# Antibody Fv substitutions against an ArsR family transcriptional regulator from Spirochaetota

The target, possibly a single domain of the protein: MITFKYGEALVWAVRDPERSRIIRLLAERRAHVSDIEQELGIPAHRVVSHLELLASVNLVEHTVTADTYPEYTVSRSMRPLINNYLAIGTQQTGENYPRARS

The starting Fv, with heavy (HC) and light (LC) chains each numbered sequentially: VH: EVQLVESGGDLVKPGGSLKLSCAASGFNFGNFAMSWVRQTPDKRLEWVATITSKRGKTYYPDSVKGRFTISRDNAKNTLYLQMSSLKSEDSAMYYCAREYPFFKGLFAYWGQGTLVTVSA VL: DIVMTQSPSSLTVTAGEKVTMSCTSSQSLYDSRLNENFVTWYQQKPGQPPKVLIYWAEFRFSGVPDRFTGSGSGTDFTLTISSVQAEDLAVYYCQNGLTVPATFGGGTKLELK

Folding the sequences together gives this model.
């Protein structure tokens, strides 16, 4: 049984570069599996495997559209943590301010 | 690891009622559609019910519609199947299954099953 | 409802032999949005629940040995075991993953001499 504290799931998930790219995309907007495949160049069957893992630890969630093709986004409960992580990563490229480290 | 443990299978008479439970662990239960799939004595597999993760929409084949109710308690990580007006053809091993988060019934994880026997 | 028809209903082979089994659907299982065929293959060993082997007609689920290969498109699908081993004794089911209701084939039972 895997139990994660708030930040541990995110740290674990982003160790995989493909999952990290998927999280960044889904933090920006909702997307279908086909959108993620097209934009990131990750084959759809691998995208689905990553989304399964991310959903299992509550980093992403989905909605059913009118055509029953799911749309994914980062989990609402985890969005503040994910946004802070992405903001810290952005700040690392050109800022001299003190920052939290992962 | 994903674990699904069914319980509540029993011997019941035709017309009777029974409620099955499935205890889930090792994943965020509320993010997944959950299903019941049964295997009849002749080894045929039949999908029985699905409940979605969002808004809890439920789906049933005609064979059980109106007699079976799938439900979930996300706080308890538990899936239920309320069965009523049971018939002999409902005798089966009932499996709890977690769908892959993509739609259309990819049953990636299954429990051990719980046996329901409907006999006079 | 999509009818899934499997053949043969049973096979008896010697360990090490190649096995091929067939699954035919009453309607195409092709999804144009993903360009994939939504067929799942399950293995069920005696006394155990079904276990996913192959999804989307051709992709092995995690932990599935390379000897299992799925192929096909549209309405005709094949599961192949390149060199059957003793632990492959099971019933194999195909399943429609494109539409509701999810429907299963009748199974192909694999037996070893």
């Amino acid at each position: 049984m895997i139990t994660f504290k708030y930040g541990e799931a995110l740290v674990w998930a982003v160790r995989d570069p493909e999952r990290s790219r998927i999280i960044r995309l889904l933090a920006e907007r909702r997307a279908h599996v086909s959108d993620i495949e097209q934009e990131l160049g990750i084959p759809a069957h691998r995208v689905v495997s990553h989304l399964e893992l991310l959903a299992s630890v509550n980093l992403v969630e989905h909605t059913v559209t009118a055509d029953t093709y799911p749309e994914y986004t980062v989990s609402r409960s985890m969005r503040p943590l994910i946004n802070n992580y992405l903001a810290i990563g952005t700040q690392q490229t050109g800022e001299n301010y003190p920052r939290a480290r992962s | 690891e994903v674990q699904l443990v069914e319980s509540g299978g029993d011997l019941v008479k035709p017309g009777g009622s029974l409620k099955l439970s499935c205890a889930a662990s090792g994943f965020n239960f509320g993010n997944f559609a959950m299903s019941w799939v049964r295997q009849t004595p002749d080894k045929r597999l039949e999908w029985v019910a699905t409940i979605t993760s969002k808004r809890g929409k439920t789906y049933y084949p005609d064979s059980v519609k109106g007699r079976f109710t799938i439900s979930r308690d996300n706080a308890k990580n538990t899936l239920y199947l309320q069965m009523s007006s049971l018939k002999s053809e409902d005798s089966a091993m009932y499996y709890c299954a977690r769908e892959y988060p993509f739609f259309k019934g990819l049953f990636a994880y299954w429990g051990q099953g719980t046996l329901v026997t409907v006999s006079a | 409802d999509i009818v899934m028809t499997q053949s043969p209903s049973s096979l008896t082979v010697t360990a090490g032999e190649k096995v091929t089994m067939s699954c035919t659907s009453s309607q195409s299982l092709y999804d144009s949005r993903l360009n994939e065929n939504f067929v799942t293959w399950y293995q069920q060993k005696p006394g155990q629940p079904p276990k996913v082997l192959i999804y989307w007609a051709e992709f092995r689920f995690s932990g599935v040995p390379d000897r299992f290969t799925g192929s096909g498109s549209g309405t005709d699908f094949t599961l192949t075991i390149s060199s059957v081993q003793a632990e492959d004794l099971a019933v194999y089911y195909c399943q429609n993953g494109l539409t509701v209701p999810a429907t299963f084939g009748g199974g192909t039972k694999l037996e070893l001499k």

All structures and binding effects here are computed, and it would take experiments to confirm them.

## Proline in place of both HC Tyr100 and LC Leu34

HC Tyr100, in CDR-H3, packs against the target's Val48 and Glu52, while LC Leu34, in CDR-L1, rests on its Val33, Ser34 and Tyr69. With proline at both positions, predicted binding worsens relative to the starting design, our baseline.

No reliable pose emerges. Proline shortens both side chains and restricts the backbone, so either loop could be at fault.

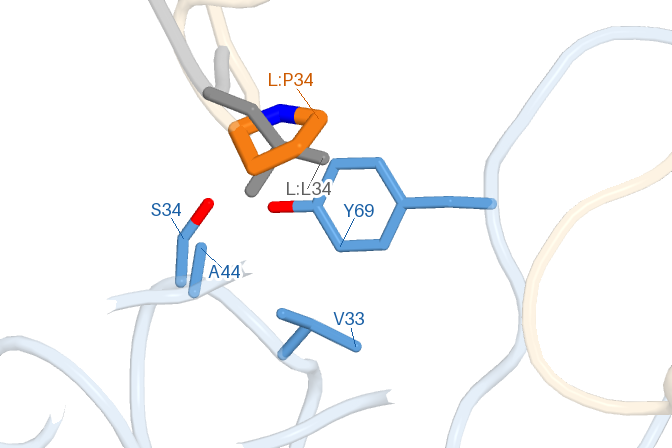
Proline in place of LC Leu34 near the target's Val33, Ser34 and Tyr69, with the old side chain gray, the new one orange and target residues blue. Only one of the repeated predictions is pictured each time, with dashes for its possible hydrogen bonds; a bond that most other predictions lack is treated as absent in the text.

## Leucine in place of HC Phe32, asparagine in place of HC Phe103

HC Phe32, in CDR-H1, lies against the target's helical Ala55 and Ser56. HC Phe103, in CDR-H3, covers its Thr68 and Tyr69. With leucine and asparagine installed, the Fv is predicted to be a far inferior binder.

The complex cannot be modelled with confidence. Losing aromatic surface from both loops is a plausible cause.

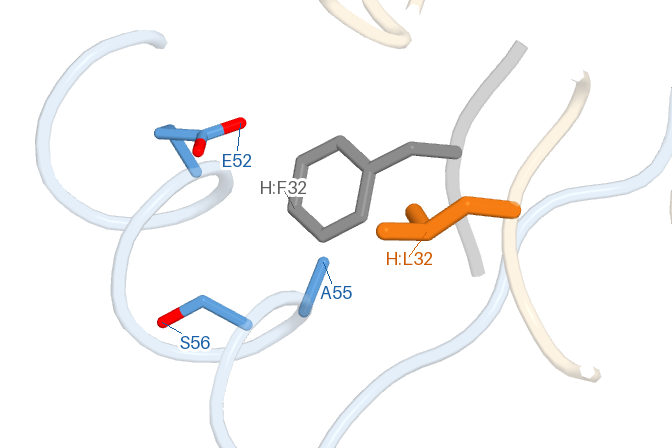
Leucine in place of HC Phe32, with the target's Glu52, Ala55 and Ser56.

## Tyrosine in place of HC Phe32, leucine in place of HC Ser53

HC Phe32 contacts the target's Ala55 and Ser56, and HC Ser53, in CDR-H2, grazes its His62. In the tyrosine and leucine mutant, computed binding is diminished.

HC Leu53 and HC Pro101 now pack on the target's His62, but HC Tyr32 only brushes the helix. HC Asn28 and HC Asn31 lose their hydrogen bonds to the target backbone at Ser56 and Ala55. Either added bulk could be displacing CDR-H1.

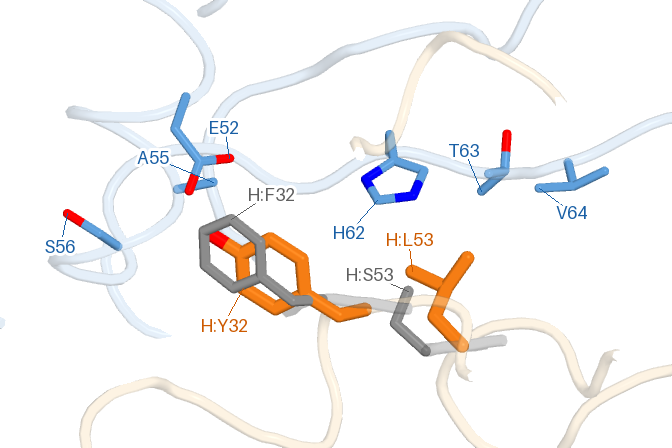
Tyrosine in place of HC Phe32 and leucine in place of HC Ser53, with the target's Ala55, Ser56 and His62.

## Leucine in place of HC Phe32, histidine in place of HC Phe103

These phenylalanines cover the target's Ala55 and Ser56, and its Thr68 and Tyr69, respectively. This time leucine is paired with histidine, and predicted binding worsens sharply.

Again there is no trustworthy pose. Keeping a ring at HC 103 offers no rescue, which casts suspicion on the shared HC Leu32.

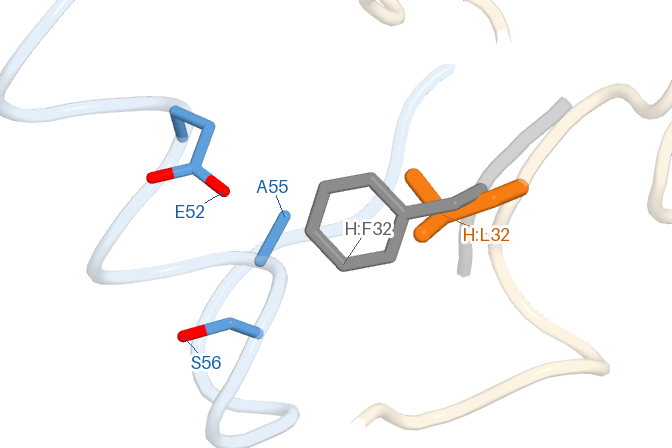
Leucine in place of HC Phe32, beside the target's Glu52, Ala55 and Ser56.

## Leucine in place of HC Tyr100, serine in place of HC Phe103

HC Tyr100 touches the target's Val48 and Glu52, and HC Phe103 its Thr68 and Tyr69. With leucine and serine installed, the Fv is expected to be a roughly equivalent binder, and the baseline stays.

HC Leu100 keeps only the target's Glu52, HC Ser103 makes no lasting contact, and CDR-H1 loses hydrogen bonds to the target backbone. Possibly in compensation, HC Pro101 gains the target's His62 and Pro70, and HC Asn28 hydrogen-bonds to its Asn58. The ring at HC 103 looks dispensable here, further implicating HC Leu32 in the earlier losses.

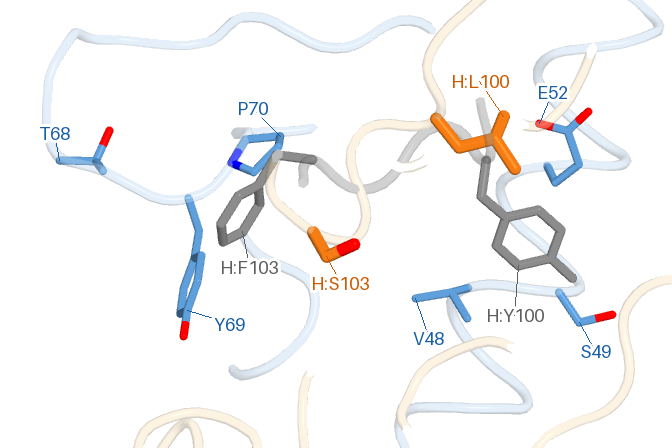
Leucine in place of HC Tyr100 and serine in place of HC Phe103, with the target's Val48, Glu52, Thr68 and Tyr69.

## Threonine in place of HC Asn28, leucine in place of HC Asn31

In CDR-H1, HC Asn28 makes a backbone-to-backbone hydrogen bond with the target's Ser56 and packs on its Asn58. HC Asn31 hydrogen-bonds to the target's Asn58 and Ala55 backbone. With threonine and leucine, modelled binding is greatly diminished.

No dependable pose is found. Leucine cannot reproduce an amide's hydrogen bonds, a likely problem at the end of a helix, though threonine may contribute too.

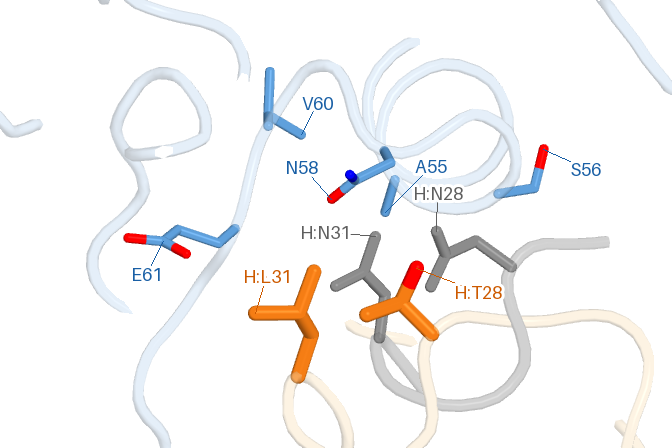
Leucine in place of HC Asn31 and threonine in place of HC Asn28, with the target's Ala55, Ser56 and Asn58.

## Alanine in place of HC Glu99, arginine in place of HC Lys104

Neither original CDR-H3 residue touches the target consistently. With alanine and arginine in their places, predicted binding improves, and both substitutions enter the baseline.

HC Ala99 makes no stable contact and HC Arg104 only skims the target's Asp67, so contacts explain little. Removing a negative charge may suit a surface bearing Glu52 and Asp67, or the loop may sit better.

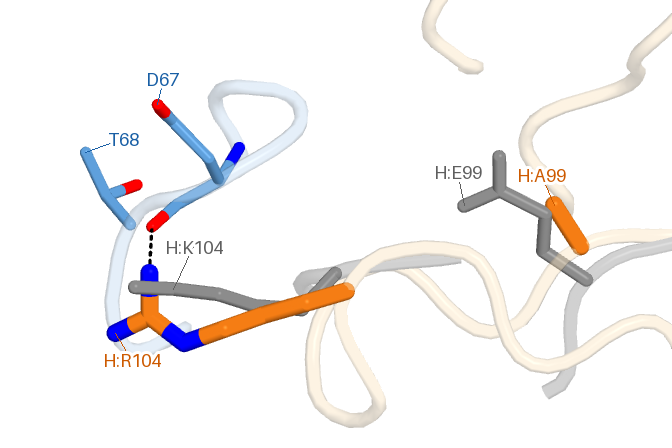
Arginine in place of HC Lys104 and alanine in place of HC Glu99, with the target's Asp67 and Thr68.

## Isoleucine in place of HC Phe102, phenylalanine in place of HC Tyr109

In this baseline's CDR-H3, HC Phe102 packs on the target's Tyr69 and Pro70, while HC Tyr109 has no regular contact. With isoleucine and phenylalanine installed, the Fv is a comparable binder by prediction, so neither is kept.

HC Ile102 retains those partners and adds the target's Val33 and Val48, while HC Phe109 stays out of contact. New hydrogen bonds to the target's Val60 backbone and His62 bring no net benefit. An aliphatic side chain apparently serves this hydrophobic patch adequately here.

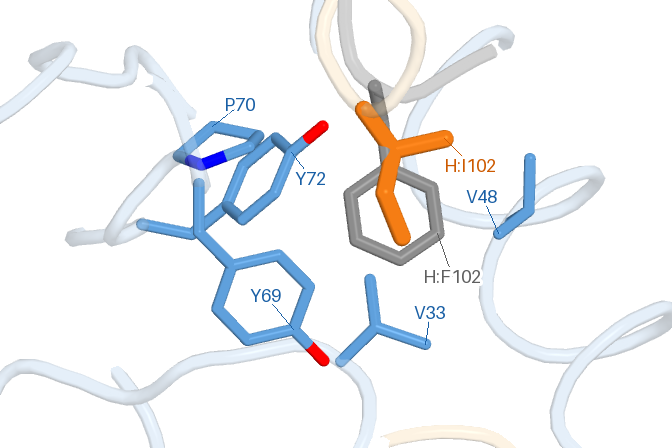
Isoleucine in place of HC Phe102, with the target's Val33, Val48, Tyr69 and Pro70.

## Tyrosine in place of HC Asn28, phenylalanine in place of HC Pro101

HC Asn28 meets the target's Ser56 backbone and Asn58, and HC Pro101 lightly touches its His62 and Val64. In the tyrosine and phenylalanine mutant, computed binding is enhanced, and this becomes the baseline.

HC Tyr28 keeps asparagine's contacts, HC Phe101 packs on the target's Tyr72, and HC Asn31 gains a hydrogen bond to its Val60 backbone. The rings probably bury more surface, though their contributions cannot be separated.

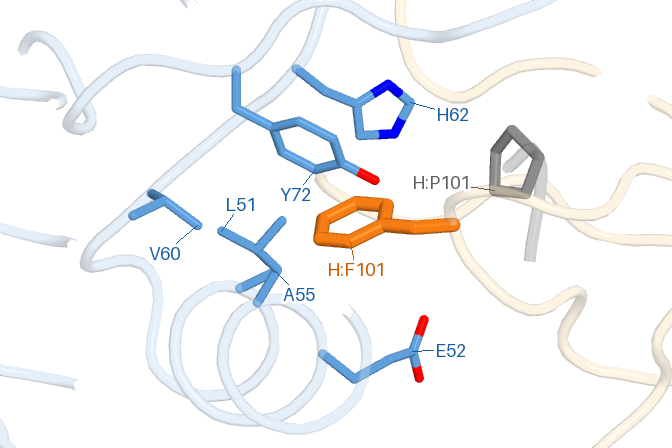
Phenylalanine in place of HC Pro101 near the target's His62 and Tyr72, with the old binder overlaid on the new pose.

## Isoleucine in place of HC Tyr28, valine in place of LC Arg33

HC Tyr28 engages the target's Ser56 backbone and Asn58, while LC Arg33, in CDR-L1, leans on its Tyr69. With isoleucine and valine, predicted binding worsens.

HC Ile28 keeps its contacts and adds the target's Ile2 and Val57, and LC Val33 still reaches its Tyr69. However, HC Asn31 loses the hydrogen bond to the target's Val60. That, or less positive charge near the target's Asp67, may outweigh the extra packing.

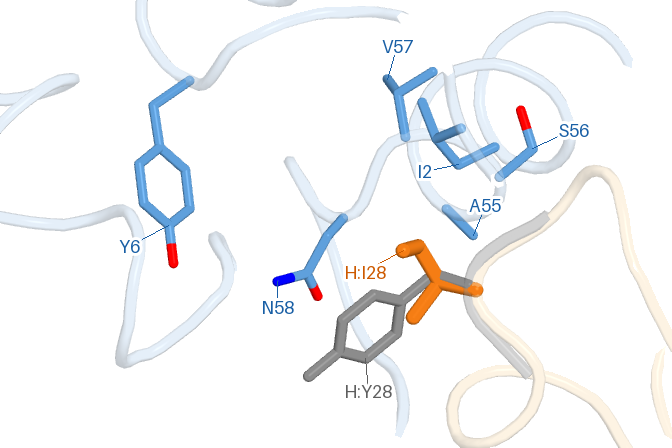
Isoleucine in place of HC Tyr28, with the target's Ile2, Ser56, Val57 and Asn58.

## Proline in place of HC Tyr28, lysine in place of LC Arg33

HC Tyr28 hydrogen-bonds through its backbone to the target's Ser56, and LC Arg33 contacts its Tyr69. With proline and lysine installed, the Fv is expected to be a much poorer binder.

LC Lys33 keeps the charge and packs on the target's Ser34 and Tyr69. HC Pro28 still touches the target but lacks a backbone NH, and the Ser56 bond disappears. HC Asn31 also lets go of the target's Ala55 and Val60 backbone, making proline the likelier culprit.

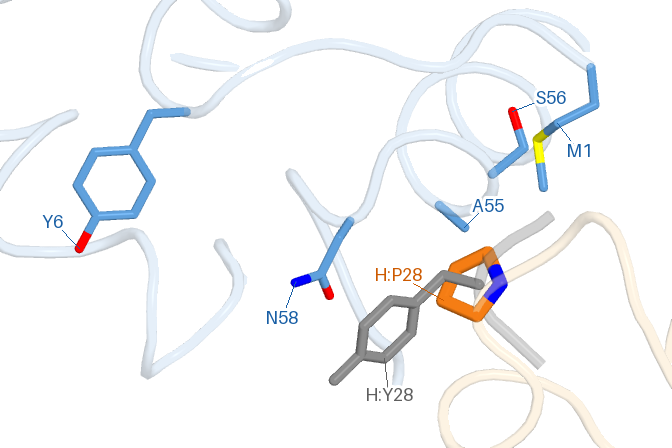
Proline in place of HC Tyr28, with the target's Ala55, Ser56 and Asn58.

## Phenylalanine in place of HC Tyr100, serine in place of LC Glu36

HC Tyr100 sits on the target's Val48 and Glu52, while LC Glu36, in CDR-L1, has no persistent contact. In the phenylalanine and serine mutant, modelled binding is enhanced, and both are carried forward.

HC Phe100 keeps the same partners, so the hydroxyl seems unnecessary, and LC Ser36 remains out of contact. HC Phe102 gains the target's Thr68, and LC Tyr55 hydrogen-bonds to its Ser49. A snugger fit or the removal of another negative charge could explain the gain.

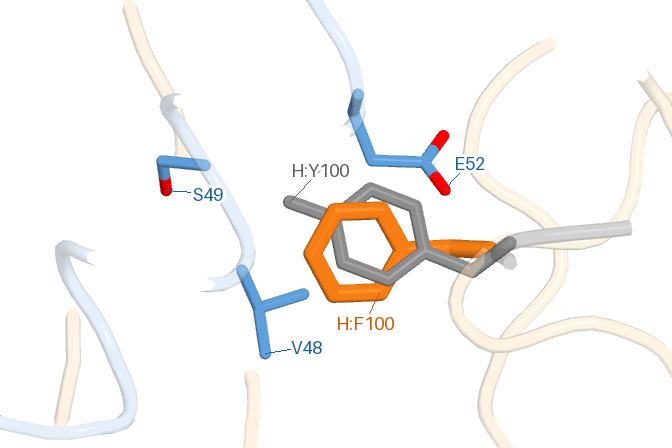
Phenylalanine in place of HC Tyr100, with the target's Val48, Ser49 and Glu52.

## Glycine in place of HC Tyr28, lysine in place of HC Ala99

HC Tyr28 contacts the target's Ser56 and Asn58, and HC Ala99 now grazes its Glu52. With glycine and lysine, predicted binding worsens.

HC Gly28 preserves the backbone bond but loses the target's Asn58, and HC Asn31 loses its hold on the target's Val60. HC Lys99 finds no steady partner despite the nearby acid. A looser CDR-H1 is plausible, and extra positive charge is evidently no guarantee of a gain.

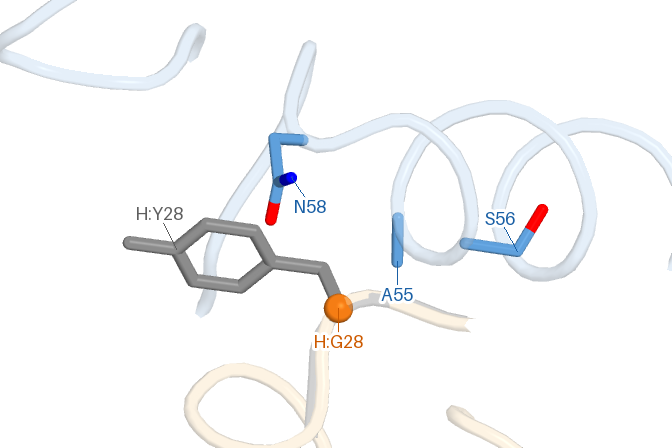
Glycine in place of HC Tyr28, with the target's Ala55, Ser56 and Asn58.

## Isoleucine in place of HC Phe100, leucine in place of LC Tyr55

HC Phe100 covers the target's Val48 and Glu52. The framework residue LC Tyr55 packs on the target's His45 and hydrogen-bonds to that residue's backbone and to Ser49. With isoleucine and leucine installed, the Fv is predicted to be an inferior binder.

HC Ile100 keeps only the target's Glu52, LC Leu55 disengages, and HC Phe101 shifts from the target's Tyr69 and Pro70 toward the helix. Since leucine at HC 100 was tolerated in an earlier pairing, losing tyrosine's ring and hydroxyl may matter more.

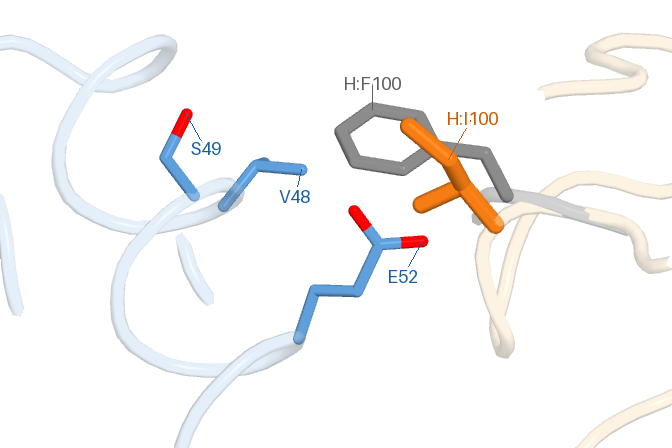
Isoleucine in place of HC Phe100, with the target's Val48, Ser49 and Glu52.

## Histidine in place of HC Phe27, phenylalanine in place of LC Leu34

HC Phe27, in CDR-H1, touches the target's Ser56, and LC Leu34 fits against its Val33, Ser34 and Tyr69. In the histidine and phenylalanine mutant, computed binding is diminished.

HC His27 keeps its contact, but LC Phe34 loses the target's Ser34 and LC Tyr55 loses the bond to its Ser49. Despite some new heavy-chain contacts, the larger ring may unseat the light chain, or histidine may support CDR-H1 less well.

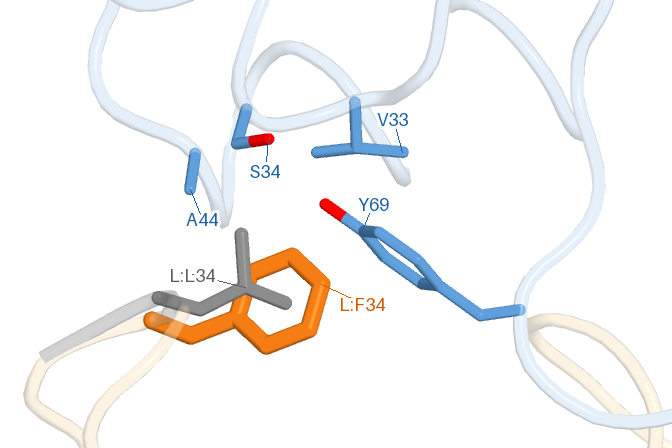
Phenylalanine in place of LC Leu34, with the target's Val33, Ser34 and Tyr69.

## Asparagine in place of HC Tyr28, tyrosine in place of LC Phe59

HC Tyr28 meets the target's Ser56 and Asn58, and LC Phe59, in CDR-L2, rests on its His45. With the original asparagine restored and tyrosine added, predicted binding worsens.

Both positions keep their partners, so local contacts don't explain the result. Farther away, CDR-H2 gains contacts while HC Phe101 loses the target's Tyr69 and Pro70 and HC Phe102 loses its Val64, suggesting an unfavorable shift in pose.

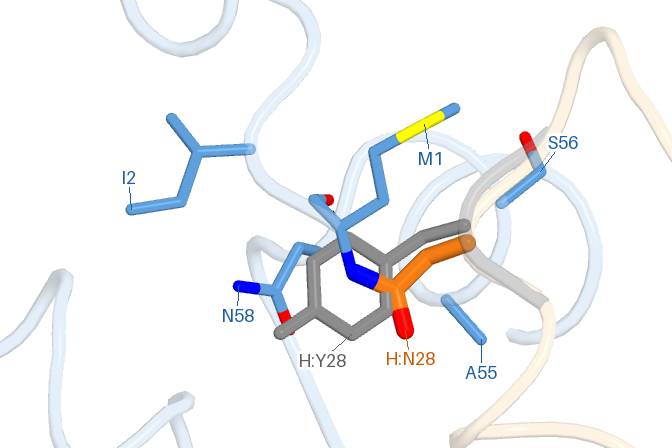
Asparagine in place of HC Tyr28, with the target's Ala55, Ser56 and Asn58.

## Leucine in place of HC Asn31, isoleucine in place of HC Phe102

HC Asn31 hydrogen-bonds to the target's Asn58 and to its backbone at Ala55 and Val60. HC Phe102 now packs on the target's Val64, Thr68 and Pro70. With leucine and isoleucine installed, the Fv is expected to be a far weaker binder.

HC Leu31 packs on the target's Ala55, Asn58 and Glu61 without hydrogen bonding, and HC Ile102 makes only glancing contacts. Both mutants carrying HC Leu31 fare very poorly, pointing to the lost amide. Isoleucine, though tolerated earlier, may also fit less well beside HC Phe101.

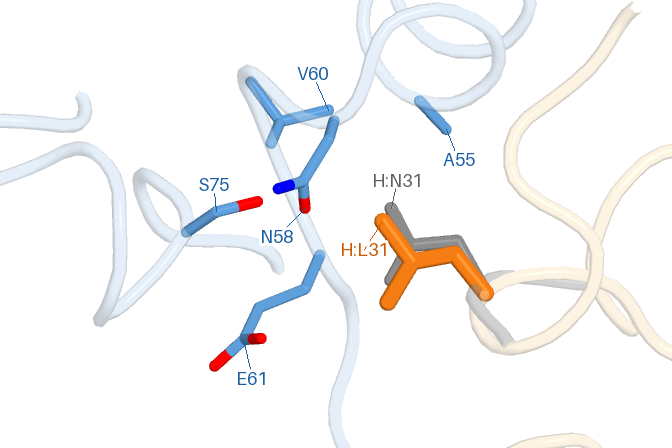
Leucine in place of HC Asn31, with the target's Ala55, Asn58, Val60 and Glu61.

## Serine in place of HC Gly26, glycine in place of HC Phe32

HC Gly26, in CDR-H1, has no stable contact, while HC Phe32 lies on the target's Ala55 and Ser56. In the serine and glycine mutant, modelled binding is diminished.

HC Ser26 just brushes the target's Met1 and Ile2, and HC Gly32 its His62. HC Phe27 loses the target's Ser56, HC Asn31 its bond to the target's Ala55, and HC Arg98 its salt bridge to the target's Glu52. The phenyl ring probably helps position these neighbors.

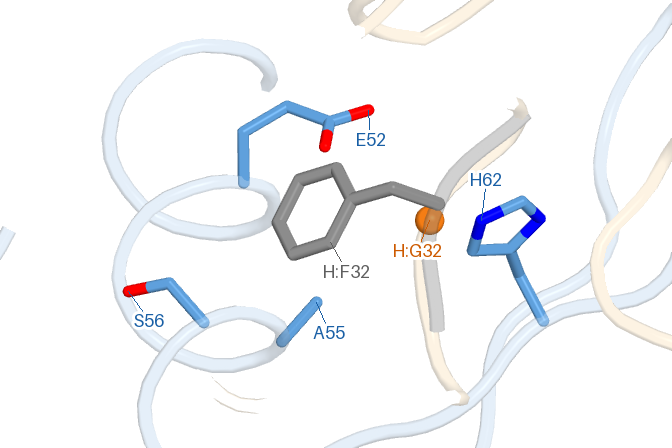
Glycine in place of HC Phe32, with the target's Glu52, Ala55, Ser56 and His62.

## What this target wants from a binder

The best design is the baseline established by HC Phe100 and LC Ser36, which also carries HC Tyr28, Ala99, Phe101 and Arg104. It has a confidently modelled interface and is predicted to bind far better than the start.

Its sequence: VH: EVQLVESGGDLVKPGGSLKLSCAASGFYFGNFAMSWVRQTPDKRLEWVATITSKRGKTYYPDSVKGRFTISRDNAKNTLYLQMSSLKSEDSAMYYCARAFFFFRGLFAYWGQGTLVTVSA VL: DIVMTQSPSSLTVTAGEKVTMSCTSSQSLYDSRLNSNFVTWYQQKPGQPPKVLIYWAEFRFSGVPDRFTGSGSGTDFTLTISSVQAEDLAVYYCQNGLTVPATFGGGTKLELK

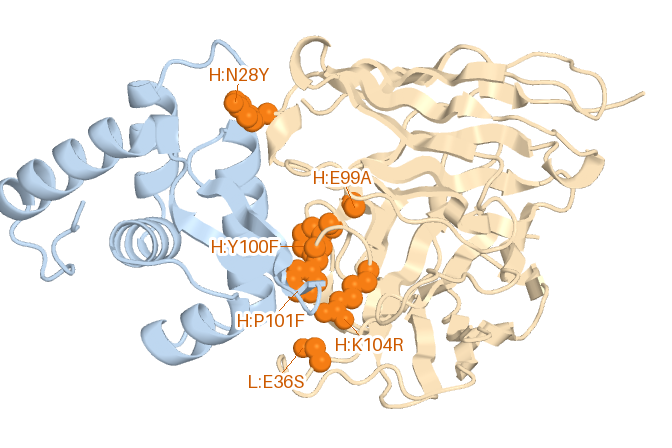
The final complex, with the target pale blue, the binder pale orange and side chains that differ from the start as orange spheres.

Around the target's Ala55 to Val60, the predictions favor an amide at HC 31 for hydrogen bonding, phenylalanine at HC 32 for packing, and tyrosine at HC 28 with its backbone NH available.

They also favor a hydrophobic CDR-H3. HC Phe100 covers the target's Val48 and Glu52, HC Phe101 settles on its Val33, Tyr69 and Pro70, and HC Phe102 on its Val64, Thr68 and Pro70. HC 103 appears more forgiving. Basic residues flank this patch: HC Arg98, HC Lys54 and LC Arg33 pair with the target's Glu52, Glu61 and Asp67, respectively, while HC Arg104 hydrogen-bonds to its Thr68 and Asp67 backbone.

On the light chain, the models favor leucine at LC 34 against the target's Val33 and Tyr69, and the aromatic LC Tyr55, Trp56 and Phe59 around its His45, with tyrosine also supplying hydrogen bonds. Small neutral residues at HC 99 and LC 36 accompany predicted gains over the original glutamates.

The predictions argue most strongly against leucine at HC 31 or HC 32 and proline at HC 28. Every substitution was made in a pair, so these preferences for individual positions remain inferences.